# Fitting an antibody to the loops of a bacterial GAF domain

How does an antibody grip a surface where acidic side chains lie among aromatic rings and exposed backbone? Covering a nonpolar patch is usually favorable, but every polar group that gives up its water needs a new partner. This is the problem posed by a loop-rich site on our target, a bacterial GAF domain-containing protein.

Target sequence: MNSDAILNDHMIAEATLTAHLLDVALKAGYTTDQINDLLCEIANKTAISEFWISDETGQVVYTNIPDIEFSFGTDPSGTEQAAAFAKLLTEDASVVVQPFMNRTYDHQSFKYVAVRGVDQARVVQVGISANNM

Starting antibody variable domains: VH: QVQLVQSGAEVKKPGSSVKVSCKASGGKFSDLNINWVRQAPGQGLEWMGGIILFLDITNYAQKFQGRVTITADKSTSTAYMELSSLRSEDTAVYYCARAVFKSQDPPILIKVWGQGTTVTVSS VL: QSVLTQPPSASGTPGQRVTISCSGSSSNIGRYDVNWYQQLPGTAPKLLIYDNNKRPSGVPDRFSGSKSGTSASLAISGLQSEDEADYYCAAGDSSLGNVVFGGGIKLTVL

Predicted starting complex, target first:
Amino acid sequence: MNSDAILNDHMIAEATLTAHLLDVALKAGYTTDQINDLLCEIANKTAISEFWISDETGQVVYTNIPDIEFSFGTDPSGTEQAAAFAKLLTEDASVVVQPFMNRTYDHQSFKYVAVRGVDQARVVQVGISANNM
Amino acid sequence: QVQLVQSGAEVKKPGSSVKVSCKASGGKFSDLNINWVRQAPGQGLEWMGGIILFLDITNYAQKFQGRVTITADKSTSTAYMELSSLRSEDTAVYYCARAVFKSQDPPILIKVWGQGTTVTVSS
Amino acid sequence: QSVLTQPPSASGTPGQRVTISCSGSSSNIGRYDVNWYQQLPGTAPKLLIYDNNKRPSGVPDRFSGSKSGTSASLAISGLQSEDEADYYCAAGDSSLGNVVFGGGIKLTVL
Repeated sequence: MNSDAILNDHMIAEATLTAHLLDVALKAGYTTDQINDLLCEIANKTAISEFWISDETGQVVYTNIPDIEFSFGTDPSGTEQAAAFAKLLTEDASVVVQPFMNRTYDHQSFKYVAVRGVDQARVVQVGISANNM
Repeated sequence: QVQLVQSGAEVKKPGSSVKVSCKASGGKFSDLNINWVRQAPGQGLEWMGGIILFLDITNYAQKFQGRVTITADKSTSTAYMELSSLRSEDTAVYYCARAVFKSQDPPILIKVWGQGTTVTVSS
Repeated sequence: QSVLTQPPSASGTPGQRVTISCSGSSSNIGRYDVNWYQQLPGTAPKLLIYDNNKRPSGVPDRFSGSKSGTSASLAISGLQSEDEADYYCAAGDSSLGNVVFGGGIKLTVL
């Protein structure tokens, strides 16, 4: 079993756990701020650097990254790096895995994996920096 | 609403350094993405680099790599840009700017600009 | 040399519609959303249009933006004398970094 396949499996599990955590938190009446605080706490204590969770339109609504105006959109054929994750908003895919890729602006290597939301149509994505490995 | 106030104009000699300050107010400083853009007289806008305070990550445009240093002091809510080995072509107005992420491999959207700091490099 | 190409100047008379162009490539405008900045004489730039066609609060609806392929346009309808300014397009670039600017276009209102 190669290390890429193992890392993919773990990140799929992390995204899946995140989707279920979100469902439970919403049923328990957590506010957006409470959910984002929880995501921040997890990111500070683990190798997961980034959480990106959308609504049904692909607009990010929960994240540990402040000052966000990001949408995955709804067209997975788009040319932007994140566009392929829009497959999760329809029934085209249940999981999307990307390899480590260098980010354009800071040249850090990041890997993103996402699953479908469990409470509604969502992208539920986790990101890991190569520096945390 | 975040506001950015920059230090005053500077006159410098070639070969020296300049350090411009950018004080932020009206928001949580540690959450900000502060960028620096310059404009030479009669010229367009040129991005120099930025600092993502939440992640403590700096990035620089390749043209300025090795000459520019961007830092911040969270206790005073102030970002700094220092440009070394100054030349006459570094004469410009230097802006700090607050940006937001537009993707996870983010190009940035600059939303708020400081008033600018004029740096004149002459002998 | 600016990465994004804009004509150096344009002019119009009050009440006219003017269109300001911005040309890029597949590494910038073809990949990322376009933003527009207005710089009035002697002032800092101000965000005018973001995400190709969206206006921030306080920007009149006579300003509009569009994008097609690797090109973008800013349109100003009902031109007013206070629209005399420099206009810059901007986008990210997959090889050059977080933001690249056009060379700017000086709009004169006659």

All the complexes here are computed models, so the binding outcomes drawn from them are predictions rather than measurements.

The prefixes H: and L: mark the antibody's heavy and light chains, and target residues have no prefix. Numbering runs sequentially along each chain. Every trial mutates the running best, initially the starting design, and is compared with it. Only improvements are carried forward.

## Trial 1

What does H:Leu109His do in CDR-H3, the heavy chain's third binding loop?

Prediction: The variant is expected to be a weaker binder. Leucine only grazes target Glu69, and the histidine cannot be placed reliably, so the contacts leave the loss unexplained.

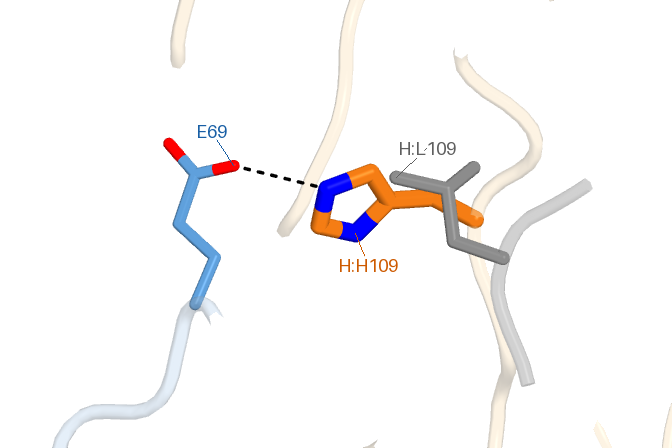
H:Leu109His near Glu69, with the old side chain in gray, the new one in orange and the target in blue. Throughout, dashed lines are the polar contacts of just the one model drawn; the text follows the consensus of the predictions, so the two can differ.

## Trial 2

What happens with H:Pro106Gly, in the same loop?

Prediction: We expect a stronger binder, and it becomes the running best. Proline rests against target Tyr105, whereas glycine hardly reaches it, and H:Asp105 loses its packing against Thr104. Reduced contact does not explain a gain, but glycine may let the backbone adopt a shape that proline's ring forbids.

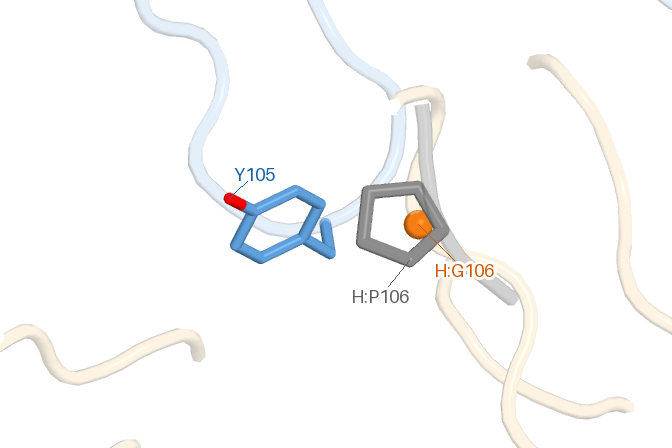
H:Pro106Gly beside target Tyr105.

## Trial 3

How does H:Ile57His fare in CDR-H2?

Prediction: Binding is expected to stay about the same, so isoleucine remains. It skims target Gln108, and histidine skims both Gln108 and Asp106. A new hydrogen bond from L:Asn98 to the Tyr105 backbone brings no evident advantage.

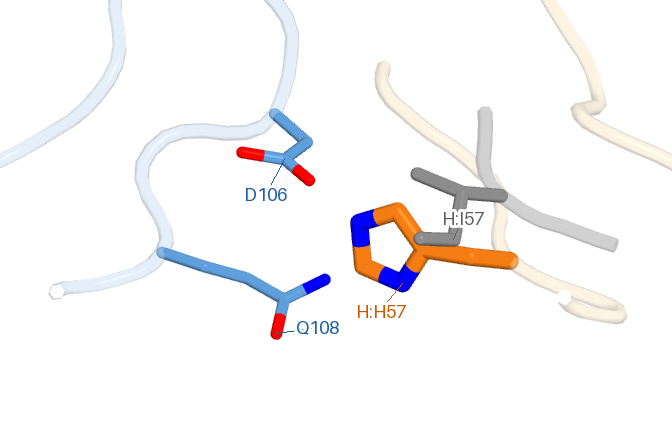
H:Ile57His with target Asp106 and Gln108.

## Trial 4

What follows when H:Leu55Lys puts a positive charge in CDR-H2?

Prediction: This design is expected to be a far stronger binder and takes over as the running best. Leucine has no stable partner, while lysine forms salt bridges with target Glu50 and Asp106 and lies against Tyr105. Pairing with these acids probably outweighs repulsion from nearby Arg103. Elsewhere, the H:Asp105 side chain loses its hydrogen bonds to Thr104, while L:Asn98 gains a bond to that residue's backbone.

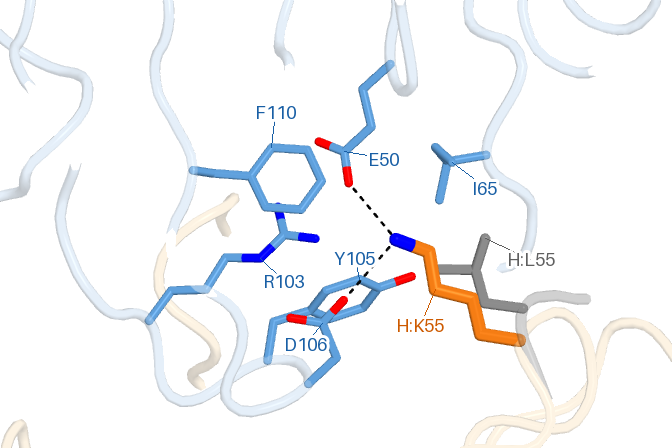
H:Leu55Lys among target Glu50, Arg103, Tyr105 and Asp106.

## Trial 5

Does H:Phe101Leu, which removes an aromatic ring from CDR-H3, make a difference?

Prediction: An about equally strong binder is expected, and phenylalanine stays. Leucine keeps the contacts with target Ile68 and Tyr105 and extends the backbone hydrogen bonding from Glu69 to include Asp67. Bonds around Thr104 are reshuffled. The ring itself appears dispensable.

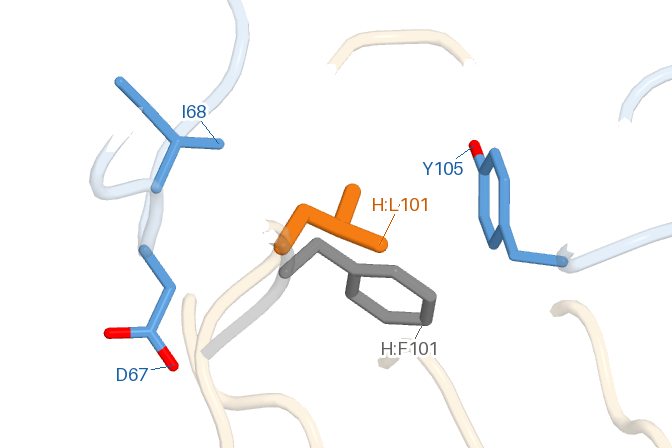
H:Phe101Leu with target Asp67, Ile68 and Tyr105.

## Trial 6

What if H:Lys55Tyr exchanges the CDR-H2 amine for a phenol?

Prediction: The result is expected to be a weaker binder, so lysine is retained. Tyrosine touches target Glu50 and hydrogen bonds to it, but the salt bridges to Glu50 and Asp106 disappear. With both leucine and tyrosine trailing lysine, positive charge is the likely advantage.

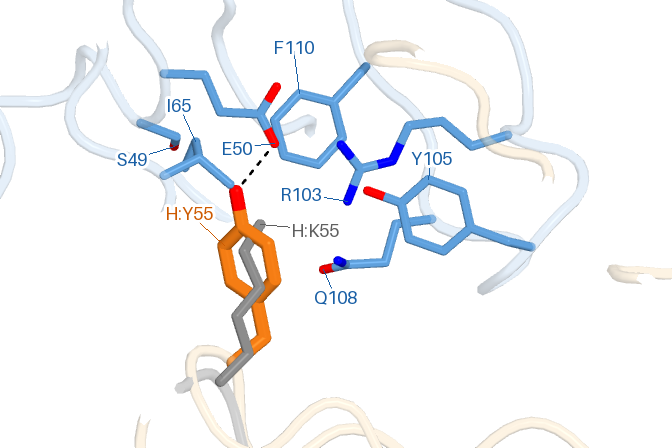
H:Lys55Tyr among target Glu50, Ile65, Arg103 and Tyr105.

## Trial 7

Next door in CDR-H2, what is the effect of H:Phe54Thr?

Prediction: A weaker binder is expected. Both side chains meet target Pro66, so no lost partner accounts for the drop. A broad aromatic face plausibly covers the proline ring better than small, polar threonine can.

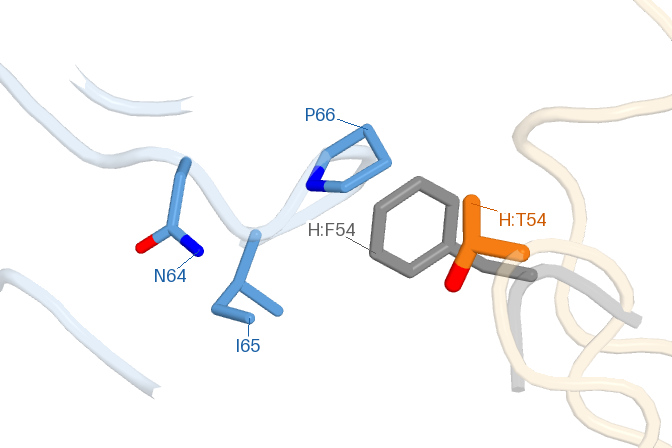
H:Phe54Thr beside target Asn64, Ile65 and Pro66.

## Trial 8

How does the light chain respond to L:Asp93Thr in CDR-L3?

Prediction: This variant is expected to bind more weakly. Either residue makes only glancing contact with target Thr104. However, L:Asn98 loses its hydrogen bond to the Thr104 backbone, which suggests an indirect effect through loop shape.

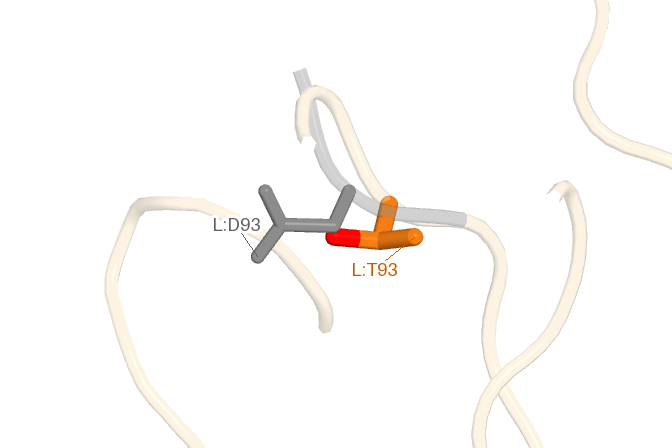
L:Asp93Thr, with no target residue near enough to be drawn.

## Trial 9

Back in CDR-H3, what comes of H:Phe101Ile?

Prediction: Isoleucine is expected to give a stronger binder and joins the running best. It keeps the contact with target Tyr105 and the backbone bond to Glu69, adding a backbone bond to Asp67. Contact with Ile68 passes to H:Val100, amid other gains and losses.

Leucine makes the same backbone bonds without a benefit, so they cannot be the whole reason. Isoleucine branches closer to the backbone, which may favor an extended shape suited to this pairing.

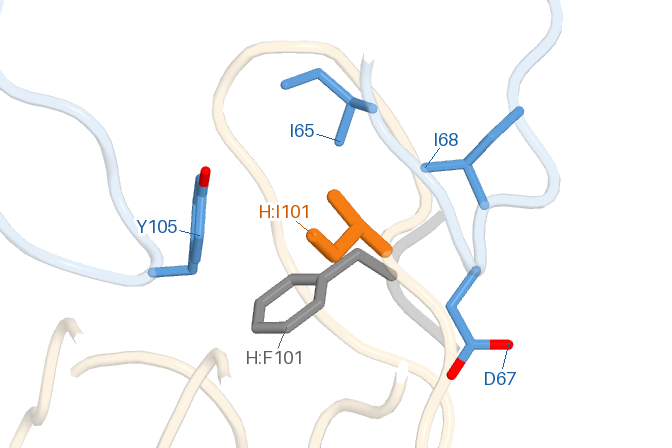
H:Phe101Ile with target Ile65, Asp67, Ile68 and Tyr105.

## Trial 10

What does a positive charge do in CDR-H1, through H:Leu32Lys?

Prediction: We expect little change in binding, and leucine stays. Each side chain merely brushes target Asp67, and lysine forms no salt bridge. Simply having an acid nearby seems insufficient.

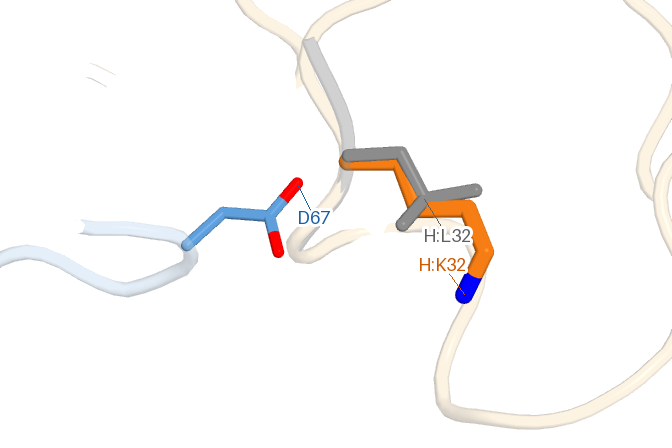
H:Leu32Lys near target Asp67.

## Trial 11

What happens when L:Gly92Trp swaps the smallest residue for the largest in CDR-L3?

Prediction: A stronger binder is expected, making this the running best. Glycine has no lasting contact, whereas tryptophan lies against target Thr104 and Tyr105 and hydrogen bonds to Thr104. The indole probably fills unused space, although contacts shift elsewhere too: H:Ile101 leaves Tyr105, and H:Gln104 trades a hydrogen bond with Tyr112 for one with Gln81.

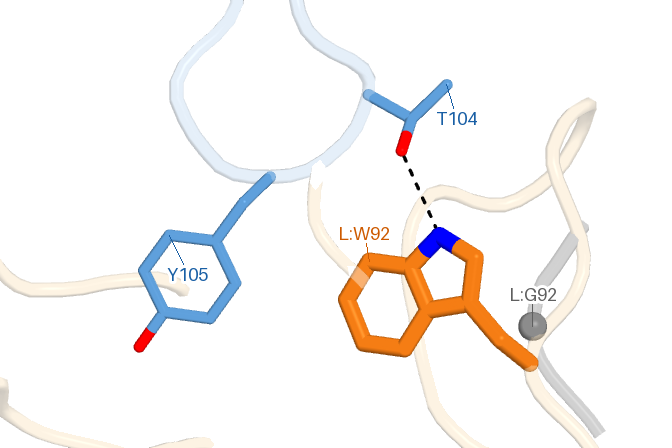
L:Gly92Trp beside target Thr104 and Tyr105.

## Trial 12

Does moving a methyl branch in CDR-H2, through H:Ile57Leu, matter?

Prediction: The variant is expected to be a comparable binder and is set aside. Leucine preserves the contact with target Tyr105 and also reaches Asp106. Together with the histidine result, this suggests a tolerant position.

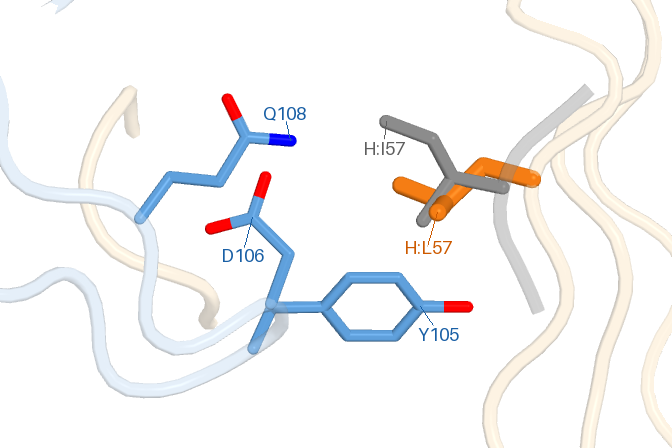
H:Ile57Leu with target Tyr105, Asp106 and Gln108.

## Trial 13

How does H:Gln104Pro play out in the middle of CDR-H3?

Prediction: It is expected to be a far weaker binder. Proline still meets target Trp52, Phe70 and Tyr112, but lacks glutamine's hydrogen bonds to Gln81 and Gln125. L:Arg31 also loses its backbone bond to Thr79. This aromatic pocket seems to need a polar partner as well, and proline may distort the loop.

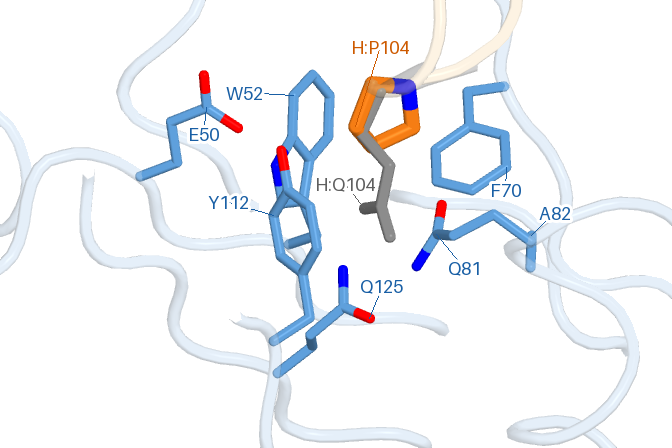
H:Gln104Pro among target Trp52, Phe70, Gln81, Tyr112 and Gln125.

## Trial 14

What if H:Asn59Phe replaces a CDR-H2 amide with a ring?

Prediction: We expect a much weaker binder. Asparagine sits against target Tyr105 and hydrogen bonds to its backbone. The phenyl ring cannot make that bond and scarcely contacts Tyr105. H:Gln104 also loses its bonds to Gln81 and Gln125, so the disturbance appears to spread.

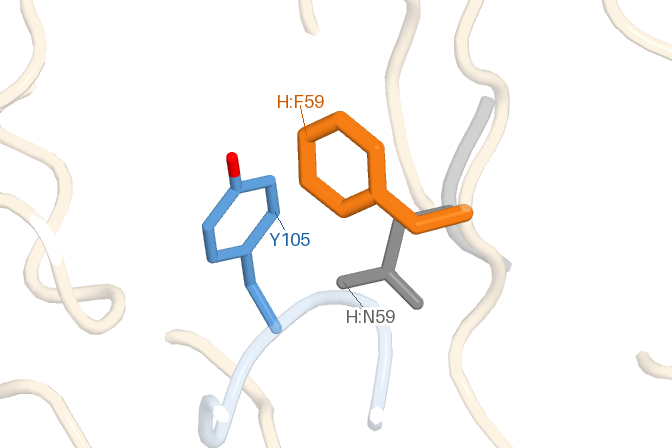
H:Asn59Phe beside target Tyr105.

## Trial 15

What does reversing a charge in CDR-L1 with L:Arg31Glu bring?

Prediction: Expected binding is essentially unchanged, and arginine remains. Both residues touch target Thr79 and hydrogen bond to it through their own backbone, which probably explains the indifference to charge.

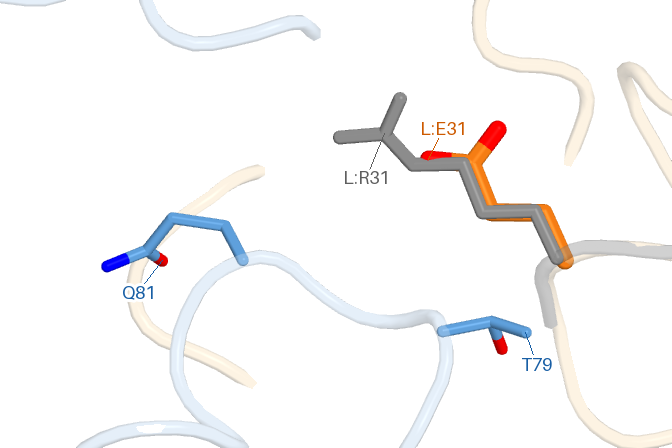
L:Arg31Glu with target Thr79 and Gln81.

## Trial 16

Where does H:Asn33Met, in CDR-H1, leave the design?

Prediction: A far weaker binder is expected. Asparagine makes only marginal contact with target Asp67 and Tyr105, and methionine with Asp67 alone, so direct contacts explain little. Yet H:Ile101 loses its backbone bond to Asp67, and H:Gln104 exchanges its bond to Gln81 for a backbone bond to Tyr112. The asparagine may help position CDR-H3.

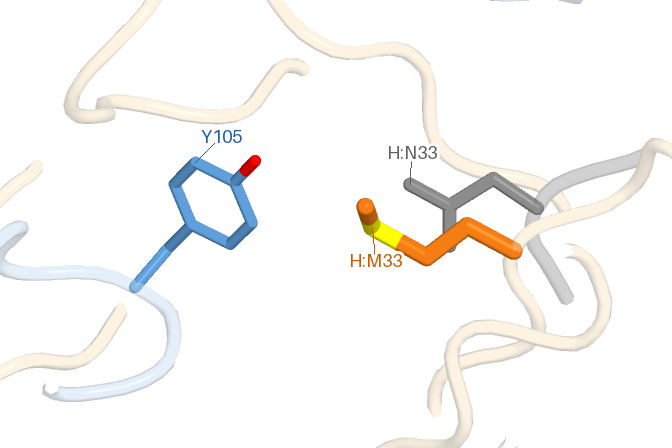
H:Asn33Met near target Tyr105.

## Trial 17

What results when H:Asp105Leu makes a CDR-H3 acid nonpolar?

Prediction: This design is expected to be a much weaker binder. Aspartate hydrogen bonds to target Thr104 through both side chain and backbone, and pairs with the Tyr105 backbone. Leucine finds contacts with Gln81, Met101 and Arg103 but, of those bonds, keeps only the backbone pairing with Thr104. The new packing apparently cannot replace the polar network.

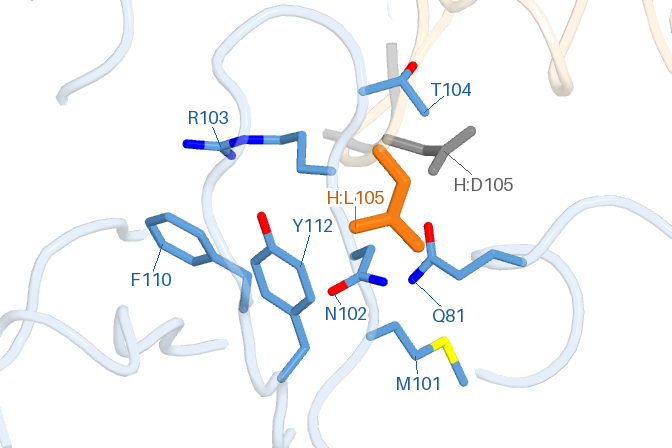
H:Asp105Leu among target Gln81, Met101, Arg103 and Thr104.

## What does this target want?

The overall best design comes from trial 11 and carries H:Leu55Lys, H:Phe101Ile, H:Pro106Gly and L:Gly92Trp. It is expected to be a far stronger binder than the start, and its interface is modelled with confidence.

Final sequence: VH: QVQLVQSGAEVKKPGSSVKVSCKASGGKFSDLNINWVRQAPGQGLEWMGGIILFKDITNYAQKFQGRVTITADKSTSTAYMELSSLRSEDTAVYYCARAVIKSQDGPILIKVWGQGTTVTVSS VL: QSVLTQPPSASGTPGQRVTISCSGSSSNIGRYDVNWYQQLPGTAPKLLIYDNNKRPSGVPDRFSGSKSGTSASLAISGLQSEDEADYYCAAWDSSLGNVVFGGGIKLTVL

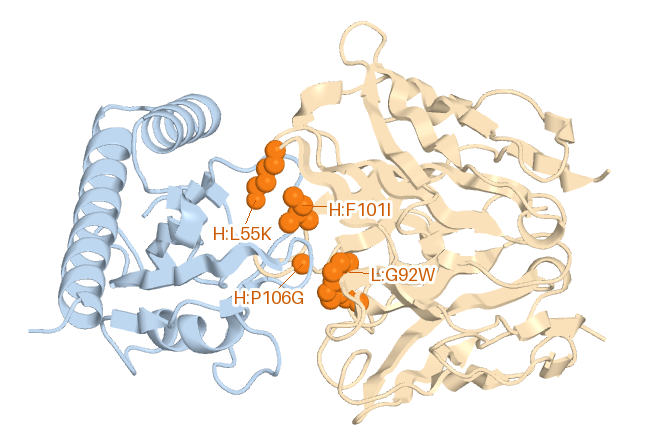
The whole final complex, with the target in pale blue, the antibody in pale orange and side chains that differ from the start as orange spheres.

The predictions favor a CDR-H3 rich in well-placed hydrogen bonds. H:Gln104 brings an amide among the target's aromatic rings to reach Gln81 and Gln125, while H:Asp105 offers a carboxylate to Thr104. H:Ile101, with its early branch, is the preferred residue of those tried where the backbone pairs with Asp67 and Glu69, and flexible H:Gly106 is preferred to proline.

Around this core, they favor a positive charge that reaches Glu50, as H:Lys55 does, and broad rings at H:Phe54 against Pro66 and at L:Trp92 against Thr104 and Tyr105. H:Arg98 and H:Lys111 form salt bridges with Asp67 and Glu69, respectively, although no trial tests them. H:Leu32, H:Ile57 and L:Arg31 tolerate the replacements tried.

The predictions discourage threonine in place of H:Phe54 or L:Asp93, and histidine in place of H:Leu109. Above all, they argue against trading the polar side chains of H:Asn33, H:Asn59, H:Gln104 and H:Asp105 for nonpolar ones, even where direct contact with the target is slight.